Nanobody design against the Dicer dsRNA-binding fold domain

The target is the dsRNA-binding fold domain of Dicer from Schizosaccharomyces pombe.

Target sequence: AVSLLYNFCNTLSRDVYTRYYPTFTAQPCLSGWYCFEVELPKACKVPAAQGSPAKSIRKAKQNAAFIMCLDLIRMGLIDKHLKPLDFRRKIA

Starting nanobody (VHH), numbered sequentially along the chain: QLQLVESGGGLVQAGGSMRLSCAASGSIRNYPMGWHRQAPGKQRELVAAILGNGGGYDDSVKGRFTISRDNTKNTVYLQMNSLKVEDTAVYYCARDNSDYPGGDYWGQGTQVTVSS

Here is the predicted structure of the unmutated complex.
Amino acid sequence: AVSLLYNFCNTLSRDVYTRYYPTFTAQPCLSGWYCFEVELPKACKVPAAQGSPAKSIRKAKQNAAFIMCLDLIRMGLIDKHLKPLDFRRKIA
Amino acid sequence: QLQLVESGGGLVQAGGSMRLSCAASGSIRNYPMGWHRQAPGKQRELVAAILGNGGGYDDSVKGRFTISRDNTKNTVYLQMNSLKVEDTAVYYCARDNSDYPGGDYWGQGTQVTVSS
């Protein structure tokens, strides 16, 4: 899921000078657990996604990315096969 | 001071189900919540945690236990299915305590005993 978000954000790049990427932020969590939030570039107009707690940082980031992928599917920004849709071209 | 009270424990046959509840004396909205357990002679171990609507689980309980919350009732739940004898422990509810360094709030615990 993490790599899919990087691929999705890369499709937003319009030139070699502007790079878009997801931003992962640690959140407060119970002792012994890790919690992460992921945000996409502001232009996506997609709310941040809160991942489920996990016992490692790697899994916590994966959990946040998974939730974001589900949100993107629900919003029609990626298809059910997890491939980006071109939201600037409304081709059915 | 926030108080957490666990309930719903008791004796259950292996393979059975049980639901634990944790009632908080104050708001749990936007706070990480979770369950730990301690078996006799063992250290307290992480079982499940929830932040927002997403639950995380120890591998030993994944697929069998479900953590959930009801913010309007200030209550956290642990649904335990397919219980095993090794799940026998005192189960403790916890809330993150970002207001004080180094401490989560803990309940007094509820005993869960799984018989074969």
């Amino acid at each position: 899921a993490v790599s899919l978000l990087y691929n999705f954000c890369n499709t937003l790049s319009r030139d070699v000078y502007t790079r878009y990427y997801p931003t992962f932020t640690a959140q407060p969590c119970l002792s012994g657990w890790y919690c992460f939030e992921v945000e996409l570039p502001k232009a996506c107009k997609v709310p941040a996604a809160q991942g489920s707690p996990a016992k490692s940082i790697r899994k916590a980031k994966q959990n946040a990315a998974f939730i974001m992928c589900l949100d993107l599917i629900r919003m029609g920004l990626i298809d059910k096969h997890l491939k980006p849709l071109d939201f600037r071209r409304k081709i059915a | 001071q926030l108080q957490l009270v666990e309930s719903g424990g008791g004796l259950v046959q292996a393979g059975g189900s049980m639901r634990l509840s944790c009632a908080a004396s104050g708001s749990i909205r936007n706070y990480p919540m979770g369950w730990h357990r301690q078996a006799p002679g063992k250290q307290r171990e992480l079982v499940a945690a929830i932040l927002g609507n997403g639950g995380g689980y120890d591998d030993s309980v994944k697929g069998r236990f479900t953590i959930s919350r009801d913010n309007t009732k200030n209550t956290v739940y642990l649904q335990m299915n397919s219980l095993k004898v090794e799940d026998t422990a005192v189960y403790y509810c916890a809330r993150d305590n970002s207001d004080y360094p180094g401490g989560d709030y803990w309940g007094q615990g509820t005993q869960v005993t799984v018989s074969s």

All structures and binding outcomes described here are computed predictions, not measurements.

The first variant is G56->F, in the binder's CDR2. The starting design has no reliable placement on the target, so G56 has no assignable contacts. Once G56->F is in the sequence, predicted affinity is lower. The placement stays uncertain, so contacts cannot explain the loss, and the starting design remains the parent sequence.

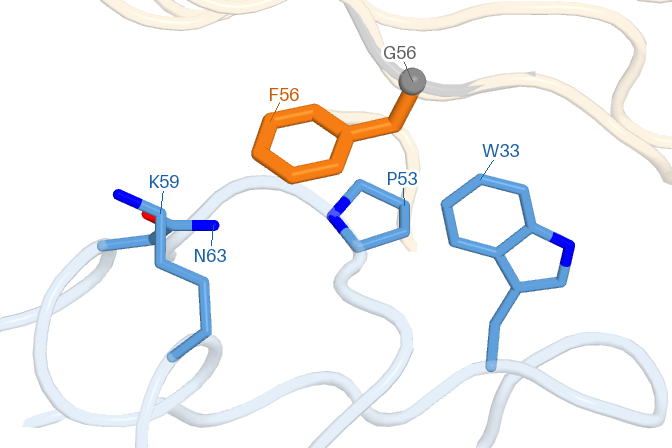
G56->F near target W33, P53, K59 and N63, with the old binder laid onto the new pose, the old residue gray, the new one orange and target residues blue. Throughout, dashed lines are the polar contacts of just the one model drawn; the text counts only contacts that most of the models share.

D104->P replaces a CDR3 aspartate that likewise has no defined partner. Carrying it, the modelled complex appears about as stable as that of the parent sequence. The binder still finds no definite site, and D104 stays.

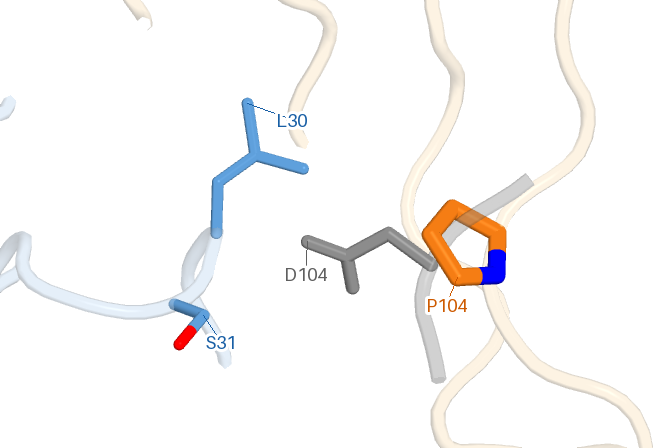
D104->P with target L30 and S31.

P32->I + M33->W + G34->F changes a run of CDR1 residues, none with established contacts. For predicted binding, the combination is harmful. No reliable pose emerges to show which replacement is responsible, and all are dropped.

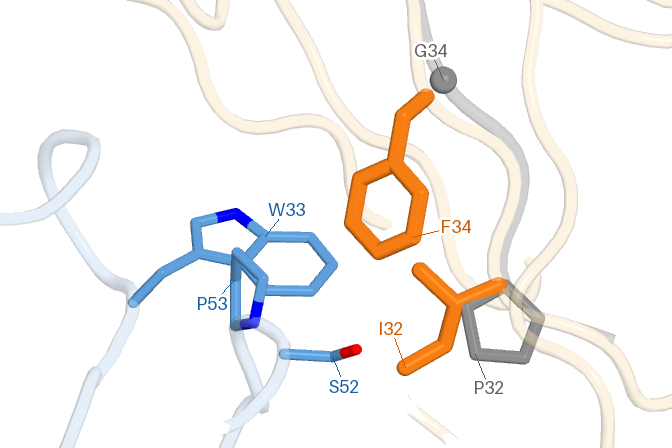
P32->I and G34->F near target W33, S52 and P53, with the old binder laid onto the new pose.

P32->A changes only the CDR1 proline, again without known partners. Modelled with the target, this variant is seemingly a stronger binder. The nanobody now takes a defined position, with A32 against target C29. Removing the proline ring may let the loop adjust while keeping the side chain small. This becomes the parent sequence.

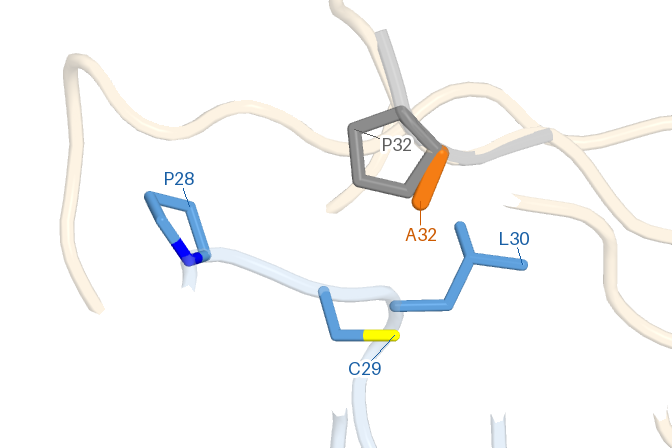
P32->A with target P28, C29 and L30.

Y57->M replaces a CDR2 tyrosine that only grazes target W33. With it in place, affinity is expected to be essentially unchanged. Methionine is just as peripheral, which probably explains the indifference. Elsewhere, binder K62 nears the like-charged target K59, and binder L51 loses its packing against target Q50 and P53. The replacement is not kept.

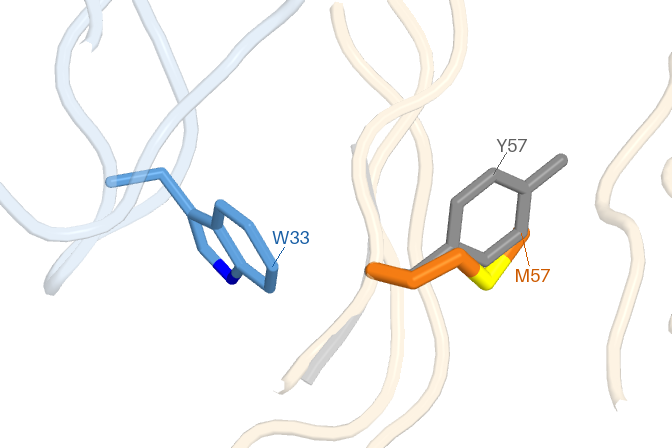
Y57->M with target W33.

Y57->L puts a branched side chain in place of the same tyrosine, at the fringe of target W33. The computed complex appears about as stable as the parent's. Leucine also makes little contact, while binder G55 gains a backbone hydrogen bond to target S52 and binder L51 leaves target P53. Y57 stays.

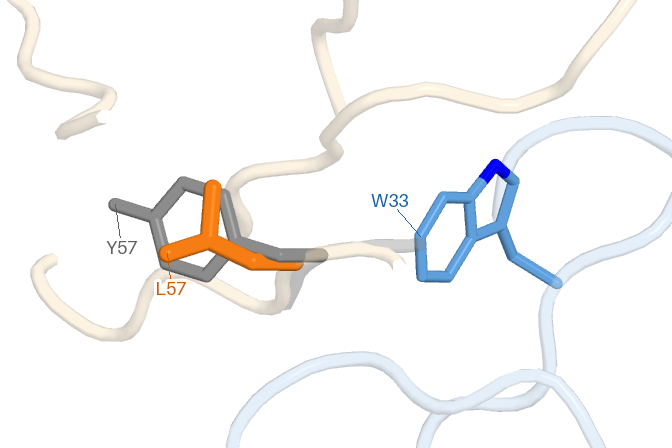
Y57->L with target W33.

G54->N + D96->A + P101->G spans two binder loops. In CDR2, G54 brushes target S52 and P53; in CDR3, D96 rests on target L30 and P101 has no lasting contact. For binding, the combination is predicted to be beneficial.

Binder N54 hydrogen-bonds to the backbone of target Q50 and packs against target S52 and I67. Binder A96 lies against target C29 and L30, while G101 stays off the interface. Binder G55 gains a backbone hydrogen bond to target S52, binder L46 moves from target G32 and K55 to L30, and binder Y100 takes over from S98 on target P28. The amide plausibly supplies an anchor that glycine cannot, and alanine may suit a nonpolar patch better than a charge does, but their shares cannot be separated. All three replacements enter the parent sequence.

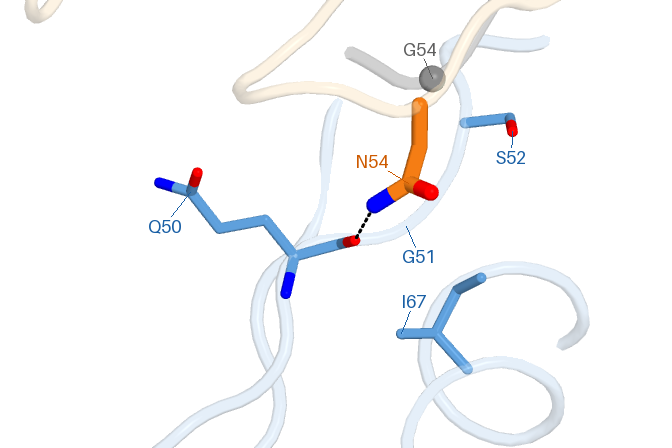
G54->N with target Q50, G51, S52 and I67.

Y100->V shrinks a CDR3 residue that lies on target P28. The modelled variant is seemingly no different as a binder. Valine meets target Q27 as well as P28, but binder N54 loses target I67, and binder L46 returns from target L30 to G32 and K55, with a backbone hydrogen bond to the latter. These shifts may cancel out. Y100 is retained.

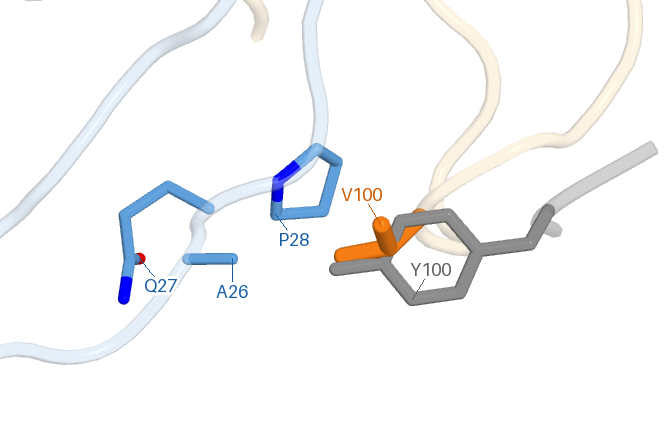
Y100->V with target A26, Q27 and P28.

D58->Q neutralizes a CDR2 aspartate that forms a salt bridge with target K55. Once it is in the sequence, predicted affinity is about the same. Glutamine only skims target W33 and K55, and packing is lost between binder A49, A96 and Y100 and target W33, L30 and P28, respectively. The salt bridge seems dispensable, perhaps because water competes for the charges. The parent sequence keeps D58.

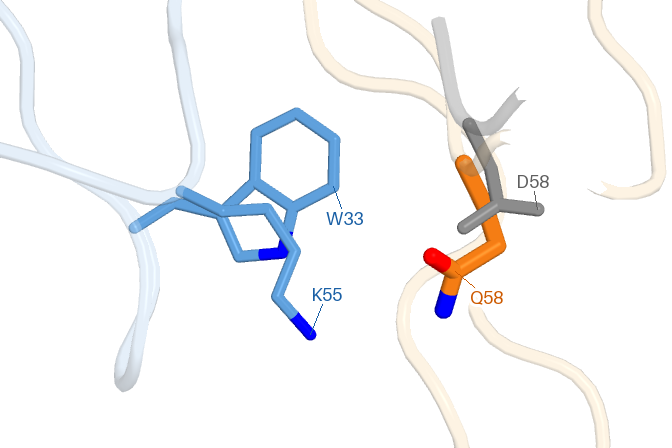
D58->Q with target W33 and K55.

L51->Y + N54->G + A96->D joins a new CDR2 aromatic to two reversions. Binder L51 sits on target C35, Q50 and P53; binder N54 bonds to the target Q50 backbone and touches S52 and I67; binder A96 meets target C29 and L30. Carrying these replacements, the modelled complex is probably less stable than the parent's.

The tyrosine keeps leucine's partners, adds target Q27 and E37, and hydrogen-bonds to E37. However, binder G54 hardly engages the target, and binder D96 brings a charge against target P28 and C29. Binder S98 replaces Y100 on target P28, and binder D104 loses a hydrogen bond to target S31. The reversions may outweigh whatever tyrosine offers. The set is dropped.

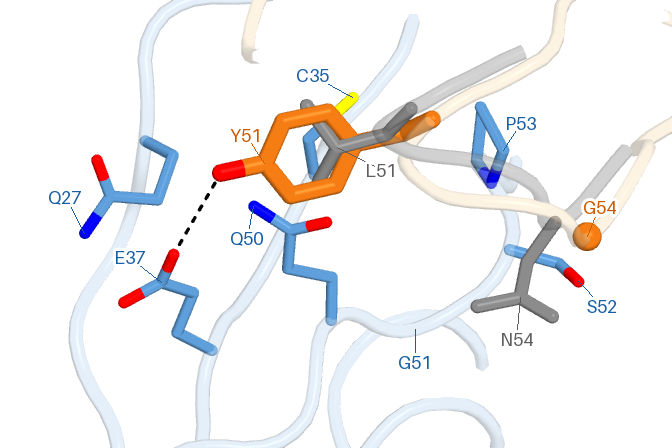
L51->Y and N54->G with target Q27, C35, E37, Q50, S52 and P53.

G34->M adds a side chain to a CDR1 glycine in faint contact with target L30. For predicted binding, it is severely harmful. The binder no longer has a reliable pose. Glycine likely leaves room needed for close approach, which would also fit the loss in the earlier variant containing G34->F. G34 stays.

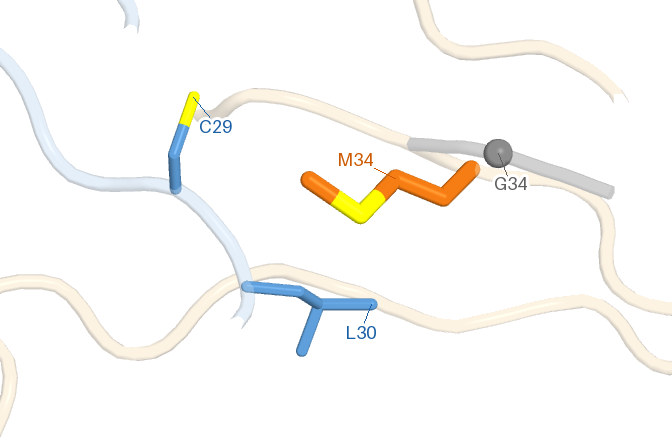
G34->M with target C29 and L30.

L51->F + Y100->L replaces the CDR2 leucine on target C35, Q50 and P53 and the CDR3 tyrosine on target P28. In the model, this variant is seemingly a stronger binder. Phenylalanine keeps the old contacts and reaches target Q27, and the new leucine covers target A26, Q27 and P28, although binder A96 loses target L30. Broader packing around target Q27 may explain the gain, but neither replacement is tested alone. Both join the parent sequence.

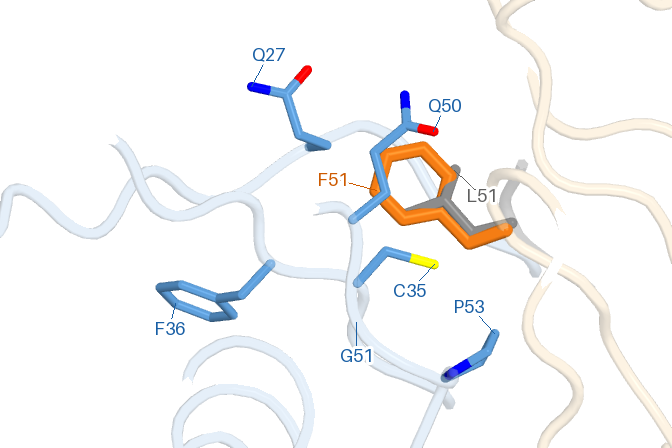
L51->F with target Q27, C35, F36, Q50, G51 and P53.

S98->D + D99->Y + D104->P reworks CDR3. Binder S98 and D99 scarcely reach target P28, whereas binder D104 rests on target L30 and hydrogen-bonds to the backbone and side chain of target S31. With all three in place, affinity is expected to stay about level.

Binder Y99 hydrogen-bonds to target Q27 and the A26 backbone and lies on target P28, while binder D98 remains marginal and P104 has no persistent contact. Binder H36 and A96 gain target L30, and binder F51 gains target F36, but binder L100 loses its packing on target A26 to P28. The loop appears to trade one grip for another, and the set is not kept.

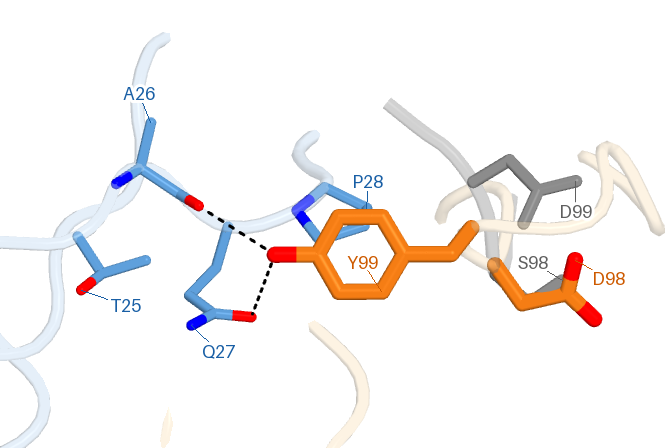
D99->Y and S98->D with target T25, A26, Q27 and P28.

R95->M + S98->M replaces CDR3 residues that lightly touch target L30 and P28, respectively. The predicted complex appears about as stable as the parent's. Binder M95 stays marginal, while binder M98 packs against target P28 and binder A96 regains target L30. Binder L100 loses target A26 and Q27, possibly offsetting those gains. Neither replacement is carried forward.

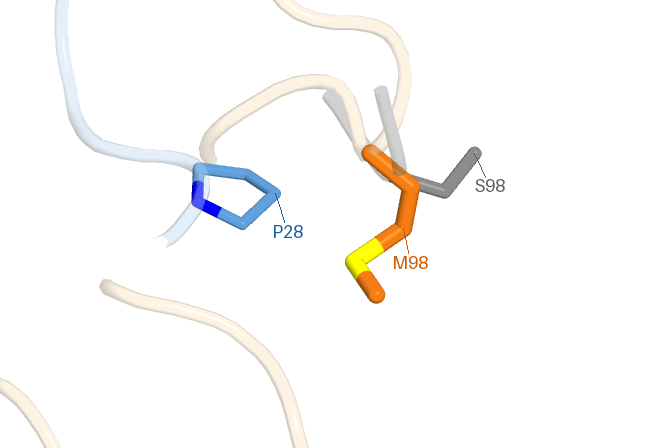
S98->M with target P28.

S98->D alone alters the CDR3 serine at the edge of target P28. For computed binding, it is inconsequential. The aspartate remains just as peripheral, probably too far out for its charge to matter. S98 stays.

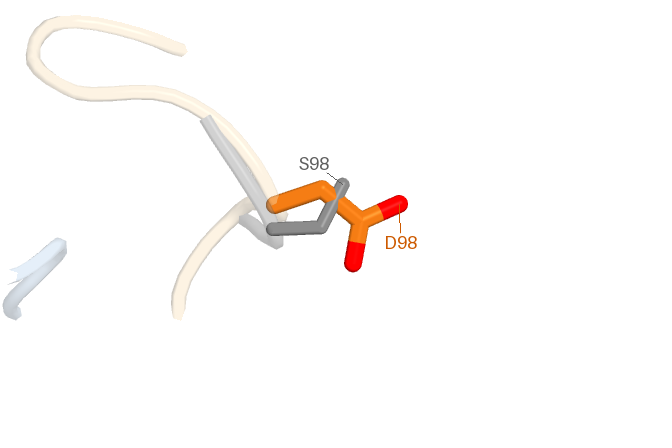
S98->D, with no target residue near enough to draw.

Y57->F removes the hydroxyl from the CDR2 tyrosine that grazes target W33. Modelled in complex, the variant seemingly binds no differently. The ring still makes little contact, and binder A49 loses its packing on target W33. As with methionine and leucine, this side chain seems to contribute little, and Y57 remains.

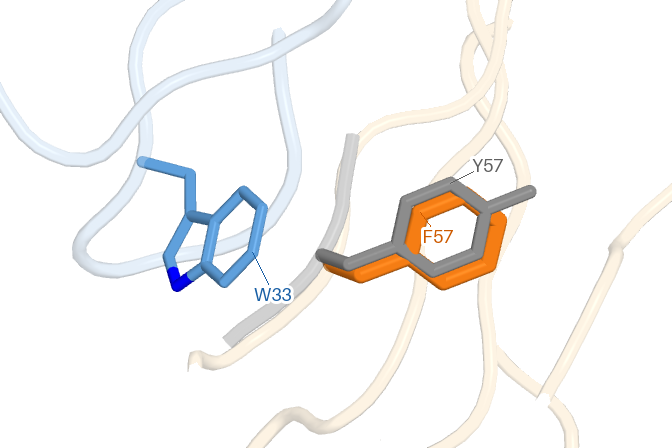
Y57->F with target W33.

D104->P is now made alone in a parent sequence whose aspartate touches target L30 and hydrogen-bonds to target S31. Once it is in, predicted affinity is slightly higher. Proline gives up the hydrogen bonds but stays on target L30, joined by binder framework residue H36 and CDR3 residue A94. Binder A96 gains target P28, and binder L100 loses target A26.

A more nonpolar enclosure for target L30 may just repay the lost bonds. The benefit seems to depend on context, since this replacement brings no predicted gain in the starting design or alongside S98->D + D99->Y. It enters the parent sequence.

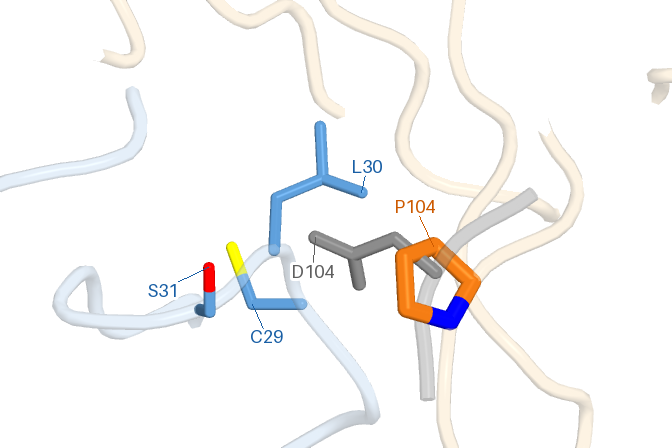
D104->P with target C29, L30 and S31.

A49->F + I50->W + L100->V enlarges two CDR2 residues and trims one in CDR3. Binder A49 lies against target W33 and P53, binder I50 just reaches target P53, and binder L100 covers target Q27 and P28. For predicted binding, the combination is very harmful. The defined pose disappears. Valine was tolerated at binder position 100 earlier, so crowding by one or both aromatics is the likelier cause, though no variant isolates it. The set is dropped.

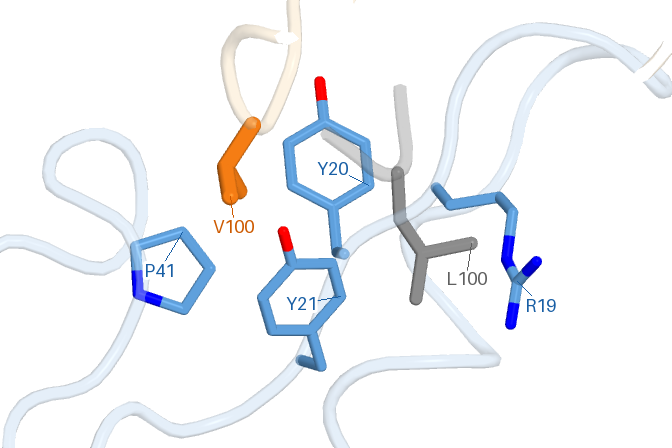
L100->V near target R19, Y20, Y21 and P41, with the old binder laid onto the new pose.

F51->L + N54->G restores two starting CDR2 residues. Binder F51 covers target Q27, C35, Q50 and P53, and binder N54 bonds to the target Q50 backbone while touching S52 and I67. The modelled variant is seemingly a weaker binder. Leucine falls short of target Q27, and glycine only brushes target S52 and P53. Binder G55 also loses its hydrogen bond to target S52, and binder A32 and L100 lose target C29 and Q27, respectively. The F51 and N54 pair may therefore help seat the other loops too, and both are retained.

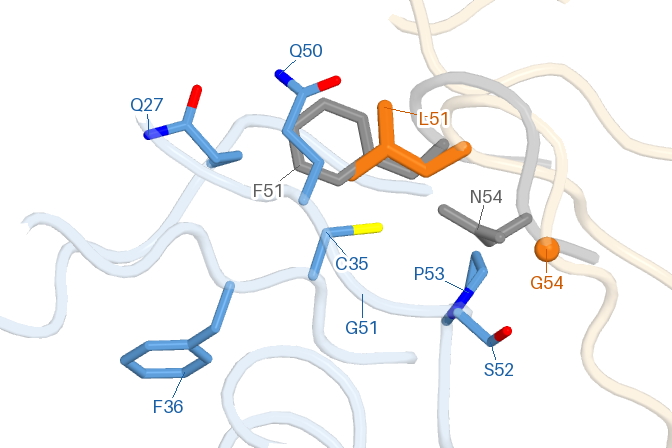
F51->L and N54->G with target Q27, C35, Q50, S52 and P53.

The best design carries P32->A + L51->F + G54->N + D96->A + Y100->L + P101->G + D104->P. It is predicted to bind far better than the starting design, with a confidently modelled interface.

Final sequence: QLQLVESGGGLVQAGGSMRLSCAASGSIRNYAMGWHRQAPGKQRELVAAIFGNNGGYDDSVKGRFTISRDNTKNTVYLQMNSLKVEDTAVYYCARANSDLGGGPYWGQGTQVTVSS

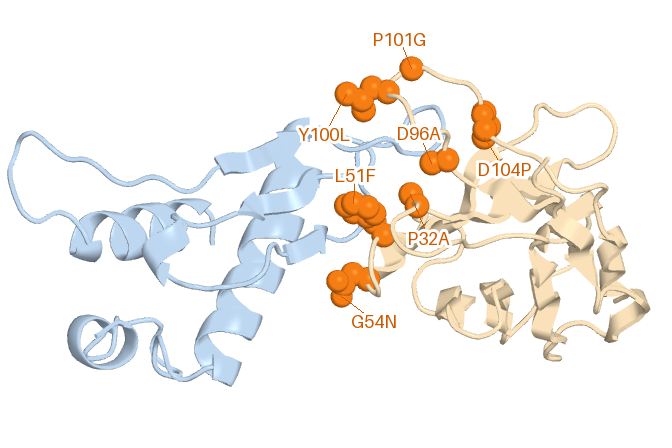
The whole final complex, with the target pale blue, the binder pale orange and side chains that differ from the start as orange spheres.

On the target loop from Q27 to L30, the predictions favor compact nonpolar side chains. Binder A32 meets target C29, binder A96 spans target P28 to L30, and binder L100 covers target Q27 and P28. Binder H36, L46, A94 and P104 gather around target L30, with proline offering only a slight, context-dependent advantage.

Along target Q50 to P53, the predictions favor an aromatic at binder position 51 together with an asparagine at 54 that can hydrogen-bond to the target backbone. The binder's G55 backbone bonds to target S52, and its small A49 fits against target W33 and P53. The replacements tried at binder positions 57, 58, 95 and 98 make little predicted difference, even when the salt bridge to target K55 is lost. The predictions argue against proline at binder position 32, bulk at 34, phenylalanine at 56, large aromatics at 49 and 50 together, and combinations that return position 54 to glycine.